Designing an antibody Fv against a DUF1652 protein

The target is a DUF1652 domain-containing protein from Pseudomonadaceae: MLSTLELRHIIESAFLPLECTCKAVAEDCLSITIMNNGKTQLHVANVNPSVLIDSNSINRLIADIKSELSLTETRGAQVINRNH

The starting Fv, numbered sequentially along each chain, is: VH: EVQLQESGPSLVKPSQTLSLTCSVTGDSIELIAWSWIRKFPGNKLEYMGYINFNDETYYHPSLKSRISITRDTSKNQYYLQLNSVTTEDTATYYCARYIFEYWGQGTSVTVSS VL: DIVLTQSPATLSVTPGDSVSLSCRASQSVSSRLHWYQQKSHESPRLLIKYTSERESGIPSRFSGSGSGTDFTLSINSVETEDFGMYFCQQNRIVPFTFGGGTKLEIK

The predicted pose of the binder on its target:
């Protein structure tokens, strides 16, 4: 399976050229922050890395976040939670 | 183990197109960004651009009109095209995983009449 | 563009010496500063990522520190295989940029 560092790199690369920081926070959670010109455009909290077990699950997460990211053009900066 | 290998011509004439291939083994190019970087004589490094898992690309602004980065995931290869080269494009060209990880061996390209 | 200024340009040392290489950014790169070693006729090798995280397989005599605009690569007790070029790179803001390098050479 992918290491935590590999998973962070895969997620961060998905949002280039925007600055994306994927960090391990609190036990067994990831947070994903996407910035544009030094300002947060989207923050995704409480991502559970244990469900990111293969390329399909990772691509689904990335697609969901990209969908939310595109909405920030009309709604402004957002914070979303993936506990659901 | 991830390995990257550049291939292509070592000599290109001015005004022609430089075409290079990066062959990747030990990892799939499907999921992450893959980069081209060059090192000029005198040890100056320039980040040229990347292709990402969804075929989105980024190009250095100074190269934007001349550069193309593409990939073929079925061959696990990605490619650099640099159009209208001049002697200023003489450099060692590297492919690299992501922005700062594993680099290929490099291929020396001279642009000369 | 973020300019990374490395100093000194050349550092001449005897094996066993401890050294520090500097990289200064023209504006903050947060912790997104990475260090490479490149020996003659070899490809660059990642040493330190994200300012201070040593890459797997890199000897513990290499360490990184700093933040924001000022960064240091330290090599405790230089070994003969450590001579070569050292580059810093930032990947916070496009275009991603490299420093001009520091040559570590035998005195």
């Amino acid at each position: 399976m992918l290491s935590t560092l590999e998973l962070r790199h895969i997620i961060e690369s998905a949002f280039l050229p925007l600055e994306c920081t994927c960090k391990a926070v609190a036990e067994d959670c990831l947070s994903i922050t996407i910035m544009n010109n030094g300002k947060t455009q989207l923050h995704v909290a409480n991502v559970n890395p244990s469900v990111l077990i293969d390329s399909n699950s990772i691509n689904r997460l990335i697609a969901d976040i990209k969908s939310e990211l595109s909405l920030t053009e009309t709604r402004g900066a957002q914070v979303i939670n993936r506990n659901h | 183990e991830v390995q990257l290998q550049e291939s292509g011509p070592s000599l290109v004439k001015p005004s022609q197109t430089l075409s290079l291939t990066c062959s990747v083994t030990g990892d799939s190019i499907e999921l992450i960004a893959w980069s081209w970087i060059r090192k000029f004589p005198g040890n100056k490094l320039e980040y040229m651009g990347y292709i990402n898992f969804n075929d989105e690309t980024y190009y250095h602004p100074s190269l934007k009109s001349r550069i193309s980065i593409t990939r073929d995931t079925s061959k696990n290869q990605y490619y650099l095209q640099l159009n209208s080269v001049t002697t200023e494009d003489t450099a060692t060209y590297y492919c690299a995983r992501y922005i700062f990880e594993y680099w290929g061996q490099g291929t020396s390209v001279t642009v000369s009449s | 563009d973020i300019v990374l200024t490395q100093s000194p340009a050349t550092l001449s040392v005897t094996p066993g010496d401890s050294v520090s290489l500097s990289c200064r950014a023209s504006q903050s790169v947060s912790s997104r500063l990475h260090w490479y070693q490149q020996k003659s006729h070899e490809s660059p090798r990642l040493l330190i990522k994200y300012t201070s995280e040593r890459e797997s397989g890199i000897p513990s005599r290499f360490s990184g520190s700093g933040s924001g605009t000022d960064f240091t690569l330290s090599i405790n007790s230089v070994e003969t295989e450590d001579f070569g070029m050292y580059f810093c790179q930032q990947n916070r803001i496009v275009p991603f940029t490299f420093g001009g390098g520091t040559k570590l050479e035998i005195k």

All structures and binding changes here are computed predictions, not laboratory measurements.

Problem 1. Heavy-chain Tyr98 in CDR-H3 lies against target His9, Glu12, Ser13 and Leu16, while heavy-chain Glu101 hydrogen-bonds to that histidine. What do Tyr98Lys and Glu101Val do?

Solution. Computed binding goes down sharply, so the starting Fv remains the working design. No reliable complex is predicted, probably because lysine cannot reproduce the ring's broad contact with the target helix and valine cannot supply the hydrogen bond.

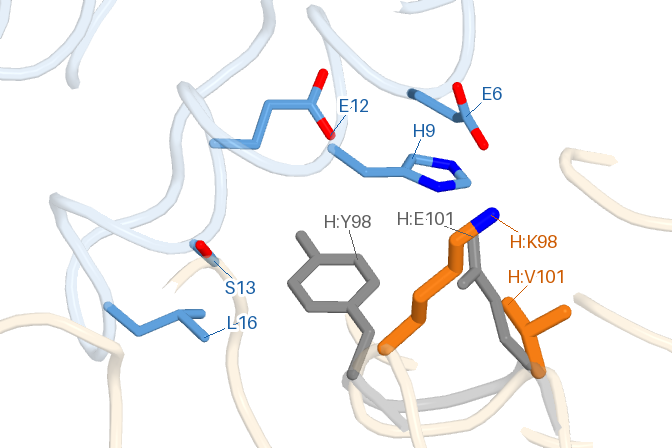
Heavy-chain Tyr98Lys and Glu101Val are overlaid on the earlier pose, with old side chains gray, new ones orange, and target His9, Glu12, Ser13 and Leu16 blue. Here and below, any dashes link polar atoms that lie close in one sampled model; the text counts only contacts that most of the models share.

Problem 2. Light-chain Arg32 in CDR-L1 hydrogen-bonds to the backbone of target Cys20. How does Arg32Asn fare alongside heavy-chain Glu101Asp, at the contact with target His9?

Solution. The calculation strongly disfavors the pair and finds no dependable binding position. Both replacements stay polar but are shorter, so they may not reach their partners.

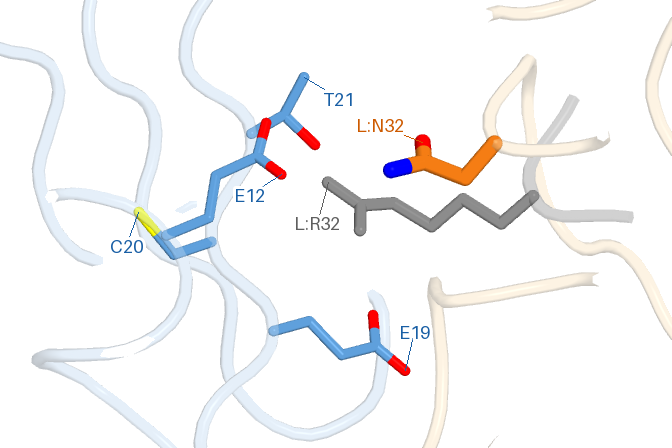
Light-chain Arg32Asn is shown with target Glu12, Glu19, Cys20 and Thr21.

Problem 3. In CDR-H2, heavy-chain Asn52 hydrogen-bonds to the backbone of target Ser13, and heavy-chain Asn54 grazes target Lys66. What follows from Asn52Gly with Asn54Asp?

Solution. Computed binding is about the same, and neither is kept. The new residues make no stable contact, but heavy-chain Phe53 now meets target Asn59 and heavy-chain Ile99 meets target His9, perhaps offsetting the lost bond.

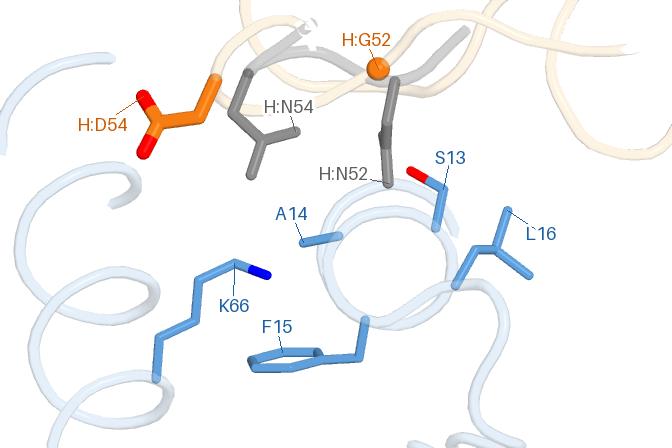
Heavy-chain Asn52Gly and Asn54Asp appear with target Ser13 and Lys66.

Problem 4. Neither heavy-chain Ile99 in CDR-H3 nor light-chain Ser30 in CDR-L1 consistently touches the target. What about Ile99Pro with Ser30Tyr?

Solution. The pair is expected to help and enters the working design. The proline rests against target His9 and the tyrosine against target Glu19. Either contact could contribute, and proline may also stiffen its loop.

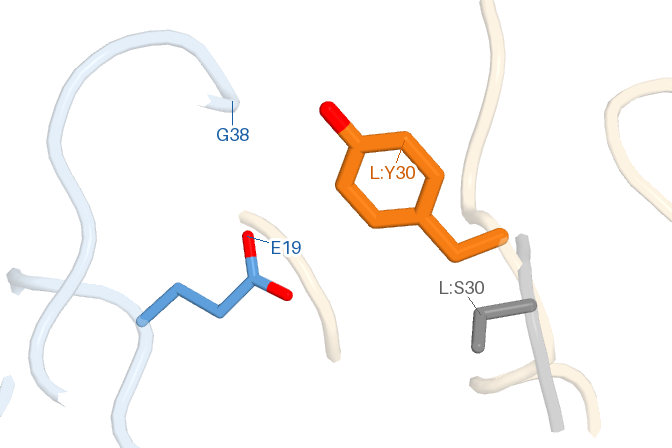
Light-chain Ser30Tyr is shown with target Glu19 and Gly38.

Problem 5. Heavy-chain Tyr50 in CDR-H2 touches target Leu16. Heavy-chain Tyr98 contacts target Glu12, Ser13 and Leu16, now with a hydrogen bond to the glutamate. What do Tyr50Phe and Tyr98Leu do?

Solution. They are predicted to weaken binding greatly, leaving no credible complex. Phenylalanine preserves a ring, whereas leucine gives up both ring and hydroxyl, making position 98 the likelier cause.

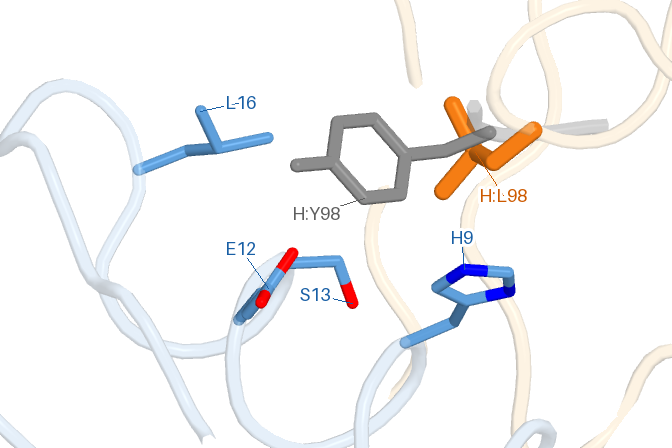
Heavy-chain Tyr98Leu is overlaid on the earlier pose near target His9, Glu12, Ser13 and Leu16.

Problem 6. Heavy-chain Asn54 brushes target Lys66, and light-chain Tyr30 leans on target Glu19. How do Asn54Tyr and Tyr30Asn compare?

Solution. Predicted binding hardly moves, so the working design stands. The new tyrosine hydrogen-bonds to target Asn59 and contacts Ile62 and Lys66, while the asparagine hydrogen-bonds to target Glu19. Light-chain Tyr50 and Glu53 also engage target Arg8. Lost hydrogen bonds, from heavy-chain Asn52 to target Ser13 and light-chain Arg32 to target Thr21, may cancel these gains.

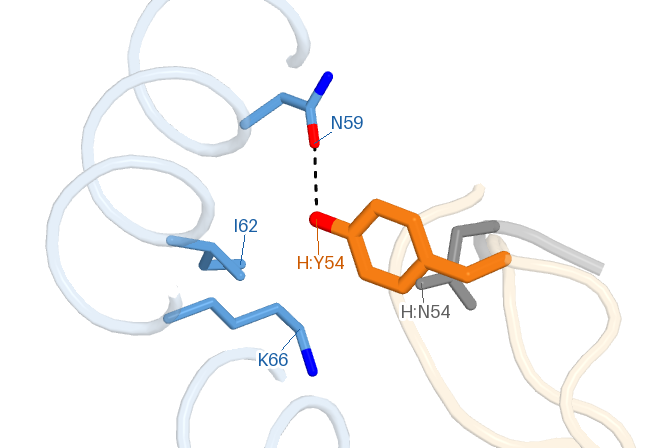
Heavy-chain Asn54Tyr appears with target Asn59, Ile62 and Lys66.

Problem 7. In CDR-H1, heavy-chain Leu31 sits against target Ile10 and Ser55, and the backbone of heavy-chain Ala33 hydrogen-bonds to target Ser13. What happens with Leu31Val and Ala33Pro?

Solution. Computed binding goes down steeply, and the Fv cannot be placed reliably. Proline lacks a backbone amide hydrogen and may disrupt the bond, while valine may be too short to fill leucine's place.

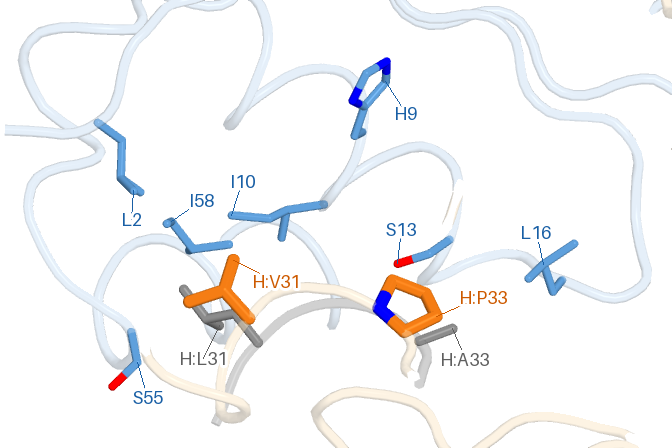
Heavy-chain Leu31Val and Ala33Pro are overlaid on the earlier pose near target Ile10, Ser13 and Ser55.

Problem 8. Heavy-chain Ile32 in CDR-H1 contacts target His9 and Ile10, and heavy-chain Asn52 bonds to the target Ser13 backbone. What do Ile32Phe and Asn52Ala bring?

Solution. The calculation is indifferent, and neither is carried forward. Phenylalanine keeps the old contacts and adds target Glu6, while alanine only skims target Ser13. Heavy-chain Tyr98 and light-chain Arg32 lose polar links to target Glu12, and light-chain Tyr30 leaves target Glu19, so gains and losses plausibly balance.

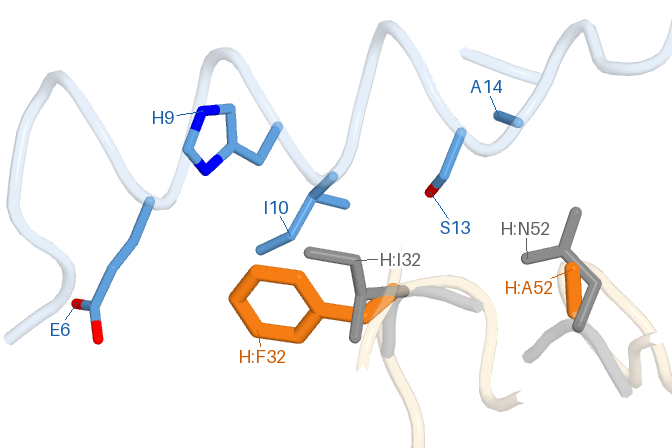
Heavy-chain Ile32Phe and Asn52Ala appear with target Glu6, His9, Ile10 and Ser13.

Problem 9. Heavy-chain Pro99 rests on target His9, and light-chain Tyr50 in CDR-L2 lightly touches target His9 and Glu12. How does Pro99Tyr with Tyr50Trp fare?

Solution. This design is expected to hurt badly and yields no trustworthy complex. Larger rings may crowd the space around target His9, and removing proline may loosen CDR-H3.

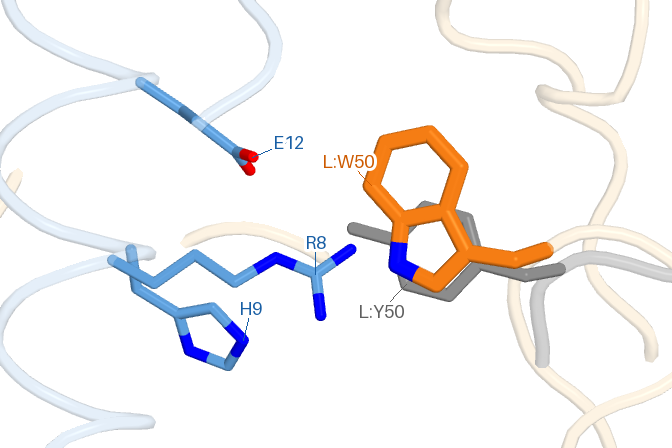
Light-chain Tyr50Trp is shown with target Arg8, His9 and Glu12.

Problem 10. Heavy-chain Asn52 bonds to the target Ser13 backbone, and heavy-chain Glu56, also in CDR-H2, forms a salt bridge with target Lys66. What about Asn52Glu with Glu56Asp?

Solution. Binding is predicted to weaken greatly, with no settled pose. Designs with glycine or alanine at position 52 hold level, so a longer, charged side chain there seems more suspect than the loss of asparagine. The shorter aspartate may contribute.

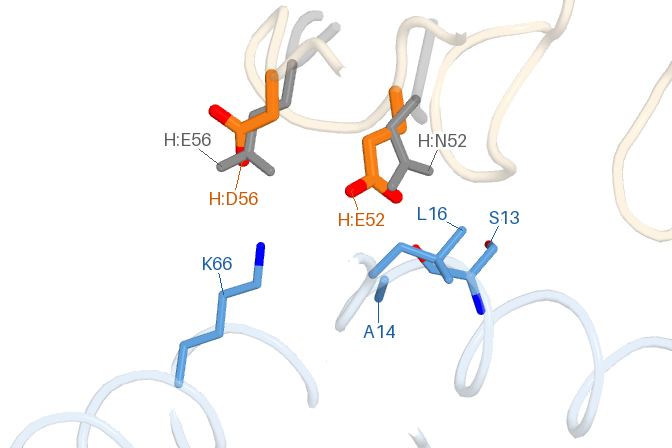
Heavy-chain Asn52Glu and Glu56Asp appear with target Ser13, Leu16 and Lys66.

Problem 11. Light-chain Arg32 now forms salt bridges with target Glu12 and Glu19 and hydrogen-bonds to target Thr21 and the Cys20 backbone. Light-chain Arg92 in CDR-L3 also pairs with target Glu19. What do Arg32Ser and Arg92Tyr do?

Solution. They are heavily disfavored by the calculation, which gives no reliable complex. Removing both positive charges probably leaves this acidic patch without suitable partners.

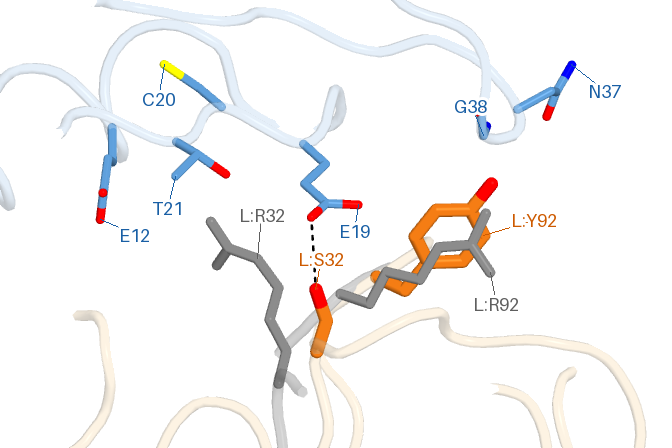
Light-chain Arg32Ser and Arg92Tyr appear with target Glu12, Glu19, Cys20 and Thr21.

Problem 12. Heavy-chain Phe53 in CDR-H2 contacts target Ala14 and Ile62, while light-chain Glu55 in CDR-L2 has no regular target partner. What follows from Phe53His with Glu55Asp?

Solution. Computed binding goes up, and both join the working design. Histidine retains only the contact with target Ala14, and aspartate makes none that lasts. The contacts do not explain the gain.

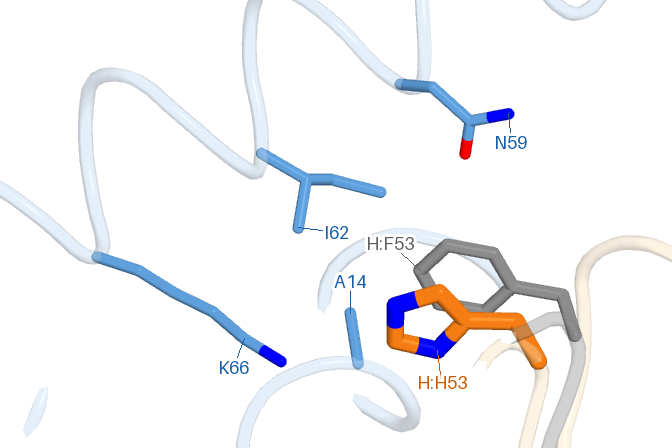
Heavy-chain Phe53His is shown with target Ala14, Asn59, Ile62 and Lys66.

Problem 13. Heavy-chain Tyr50 lies against target Leu16, while heavy-chain Glu56 no longer holds a target contact. How do Tyr50Val and Glu56Ser fare?

Solution. They are predicted to strengthen binding and are kept. Valine just grazes target Leu16, and serine has no stable partner. In the heavy chain, Leu31 trades target Ile10 for Leu2, Ile32 trades target His9 for Glu6, Ala33 loses its bond to target Ser13, and Asp27 nears the like-charged target Glu6. Smaller side chains may let the loops resettle, but these contacts show no obvious advantage.

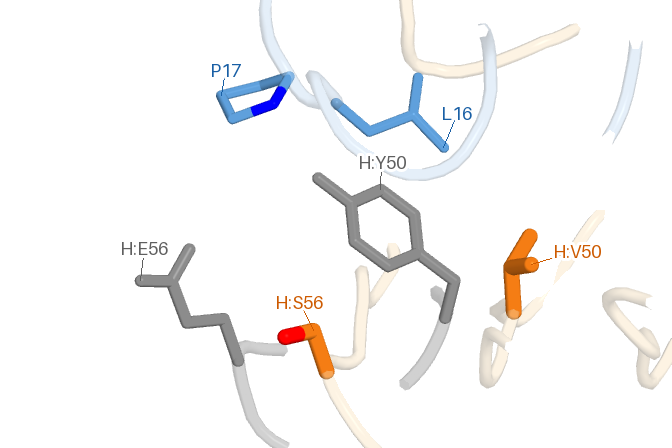
Heavy-chain Tyr50Val and Glu56Ser appear with target Leu16 and Pro17.

Problem 14. Heavy-chain Val50 skims target Leu16. Light-chain Arg32 forms a salt bridge with target Glu12 and hydrogen-bonds to target Cys20 and Thr21. What about Val50Thr with Arg32Lys?

Solution. The pair is expected to hurt and is dropped. Threonine contacts target Leu16, and lysine keeps the hydrogen bonds but not the salt bridge. Heavy-chain Tyr98 and Phe100 also lose contact with target Leu16 and His9, respectively. These losses together may explain the decline.

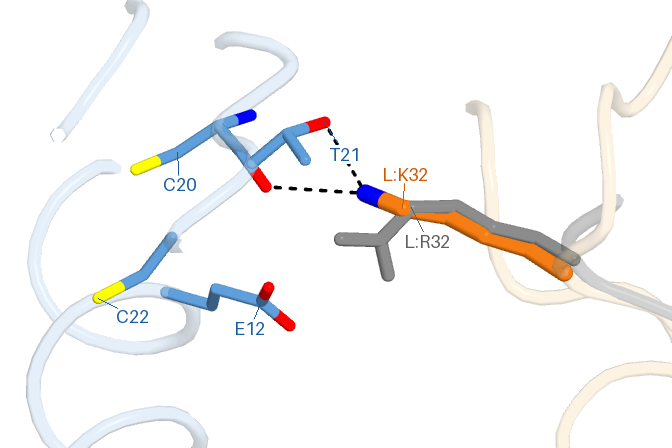
Light-chain Arg32Lys is shown with target Glu12, Cys20 and Thr21.

Problem 15. Heavy-chain Trp34 in CDR-H1 and light-chain Asn91 in CDR-L3 make no lasting target contact. What do Trp34His and Asn91Phe do?

Solution. The calculation favors them, and the working design takes both. Neither engages the target, but heavy-chain Leu31, Ile32 and Ala33 regain target Ile10, His9 and Ser13, respectively. Their contacts with target Leu2 and Glu6 disappear, as does one between heavy-chain His53 and target Ile10. The effect is probably indirect, through loop positioning.

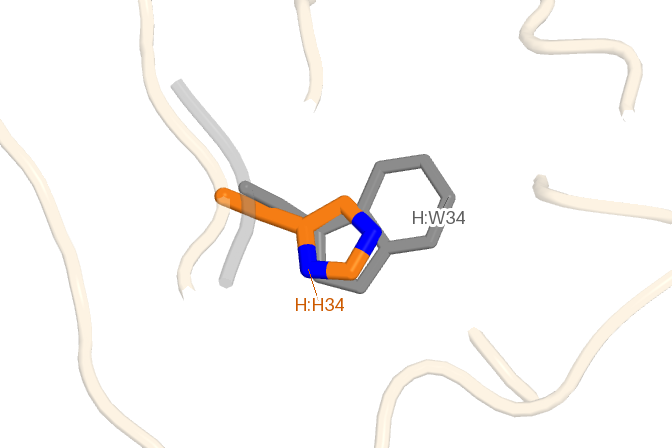
Heavy-chain Trp34His is shown with the old binder overlaid on the new pose and no target residue close enough to draw.

Problem 16. Heavy-chain Leu31 touches target Ile10 and Ser55, and heavy-chain Tyr58 in CDR-H2 rests on target Pro17. What happens with Leu31Phe and Tyr58Arg?

Solution. Computed binding goes far down, and no convincing complex emerges. Phenylalanine may be too bulky for its site, and arginine may cover the target proline less well than a flat ring does.

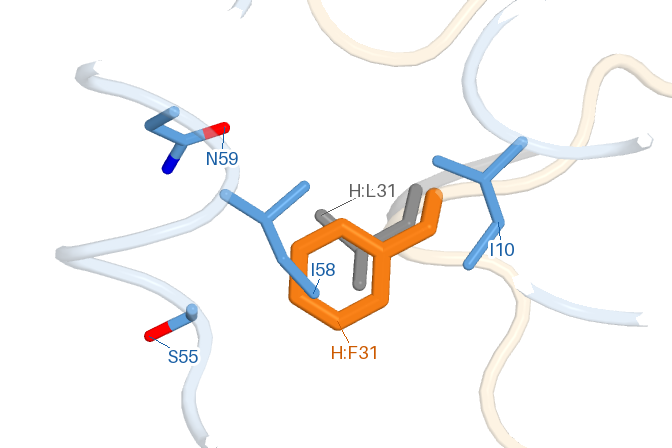
Heavy-chain Leu31Phe appears with target Ile10, Ser55, Ile58 and Asn59.

Problem 17. Heavy-chain Ala33 sits against target Ser13 and bonds to it through the backbone, while heavy-chain Pro99 contacts target His9. How do Ala33Leu and Pro99Asn fare?

Solution. They are predicted to weaken binding greatly, and the pose shifts. Leucine touches target His9 and Ser13 without the hydrogen bond, and asparagine merely brushes target Glu6. Heavy-chain Leu31 moves from target Ile10 to Asp54, and heavy-chain His53 reaches target Ser55 and Asn59. Extra bulk at position 33, a looser CDR-H3, or both may displace the Fv.

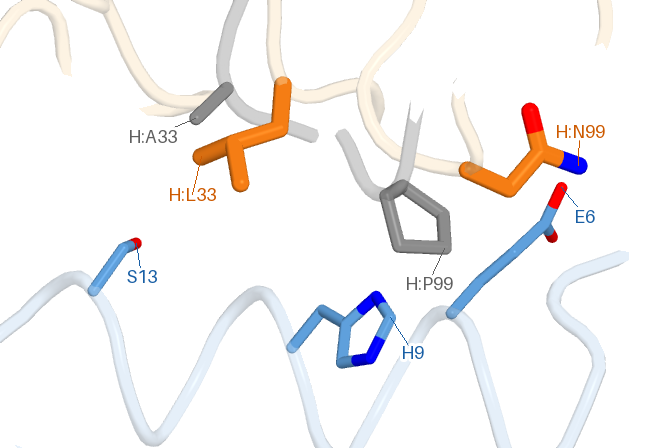
Heavy-chain Ala33Leu and Pro99Asn appear near target Glu6, His9 and Ser13, with the old binder overlaid on the new pose.

Problem 18. Heavy-chain Asn54 grazes target Lys66, and light-chain Phe96 in CDR-L3 covers target Leu16. What do Asn54Arg and Phe96Asp do?

Solution. The design is strongly disfavored by the calculation, and its placement is uncertain. Aspartate probably suits the nonpolar leucine poorly, and arginine may also repel the target lysine.

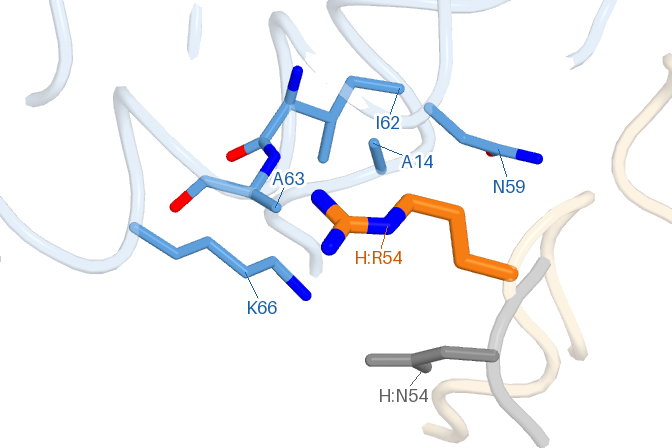
Heavy-chain Asn54Arg is overlaid on the earlier pose near target Asn59, Ile62 and Lys66.

The best design comes from Problem 15 and is predicted to bind far better than the start, in a confidently modelled complex. It carries heavy-chain Trp34His, Tyr50Val, Phe53His, Glu56Ser and Ile99Pro, with light-chain Ser30Tyr, Glu55Asp and Asn91Phe.

Its sequence is: VH: EVQLQESGPSLVKPSQTLSLTCSVTGDSIELIAHSWIRKFPGNKLEYMGVINHNDSTYYHPSLKSRISITRDTSKNQYYLQLNSVTTEDTATYYCARYPFEYWGQGTSVTVSS VL: DIVLTQSPATLSVTPGDSVSLSCRASQSVYSRLHWYQQKSHESPRLLIKYTSERDSGIPSRFSGSGSGTDFTLSINSVETEDFGMYFCQQFRIVPFTFGGGTKLEIK

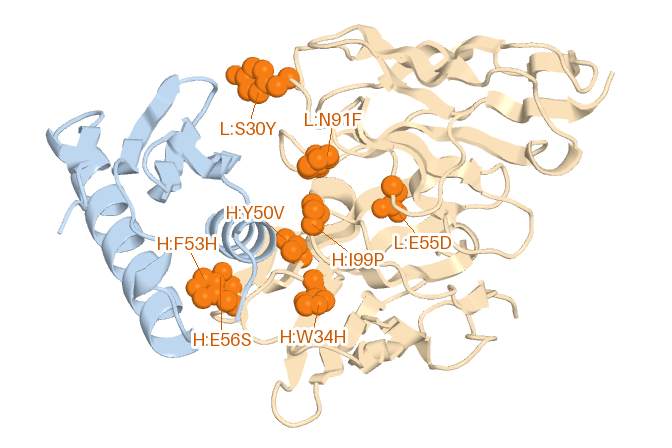
The final complex shows the target in pale blue and the binder in pale orange, with side chains that differ from the start as orange spheres.

Because every replacement comes paired with another, preferences at single positions are inferences. Along the target helix from His9 to Ala14, the predictions favor a close heavy-chain fit: leucine at 31, a nonpolar side chain at 32, a small alanine with a free backbone amide at 33, histidine at 53, tyrosine at 98 and proline at 99. Over target Leu16 and Pro17, they favor nonpolar cover from light-chain Val94 and Phe96 and heavy-chain Tyr58. Opposite target Glu12 and Glu19, they favor arginines at light-chain 32 and 92.

The predictions leave room for smaller side chains at heavy-chain 50, 52 and 56, and for changes at loop positions that do not touch the target. They disfavor designs that remove the light-chain arginines or the heavy-chain Tyr98 ring, add bulk at heavy-chain 31, 33 or 99, or place an acidic side chain at heavy-chain 52 or light-chain 96, beside target Leu16.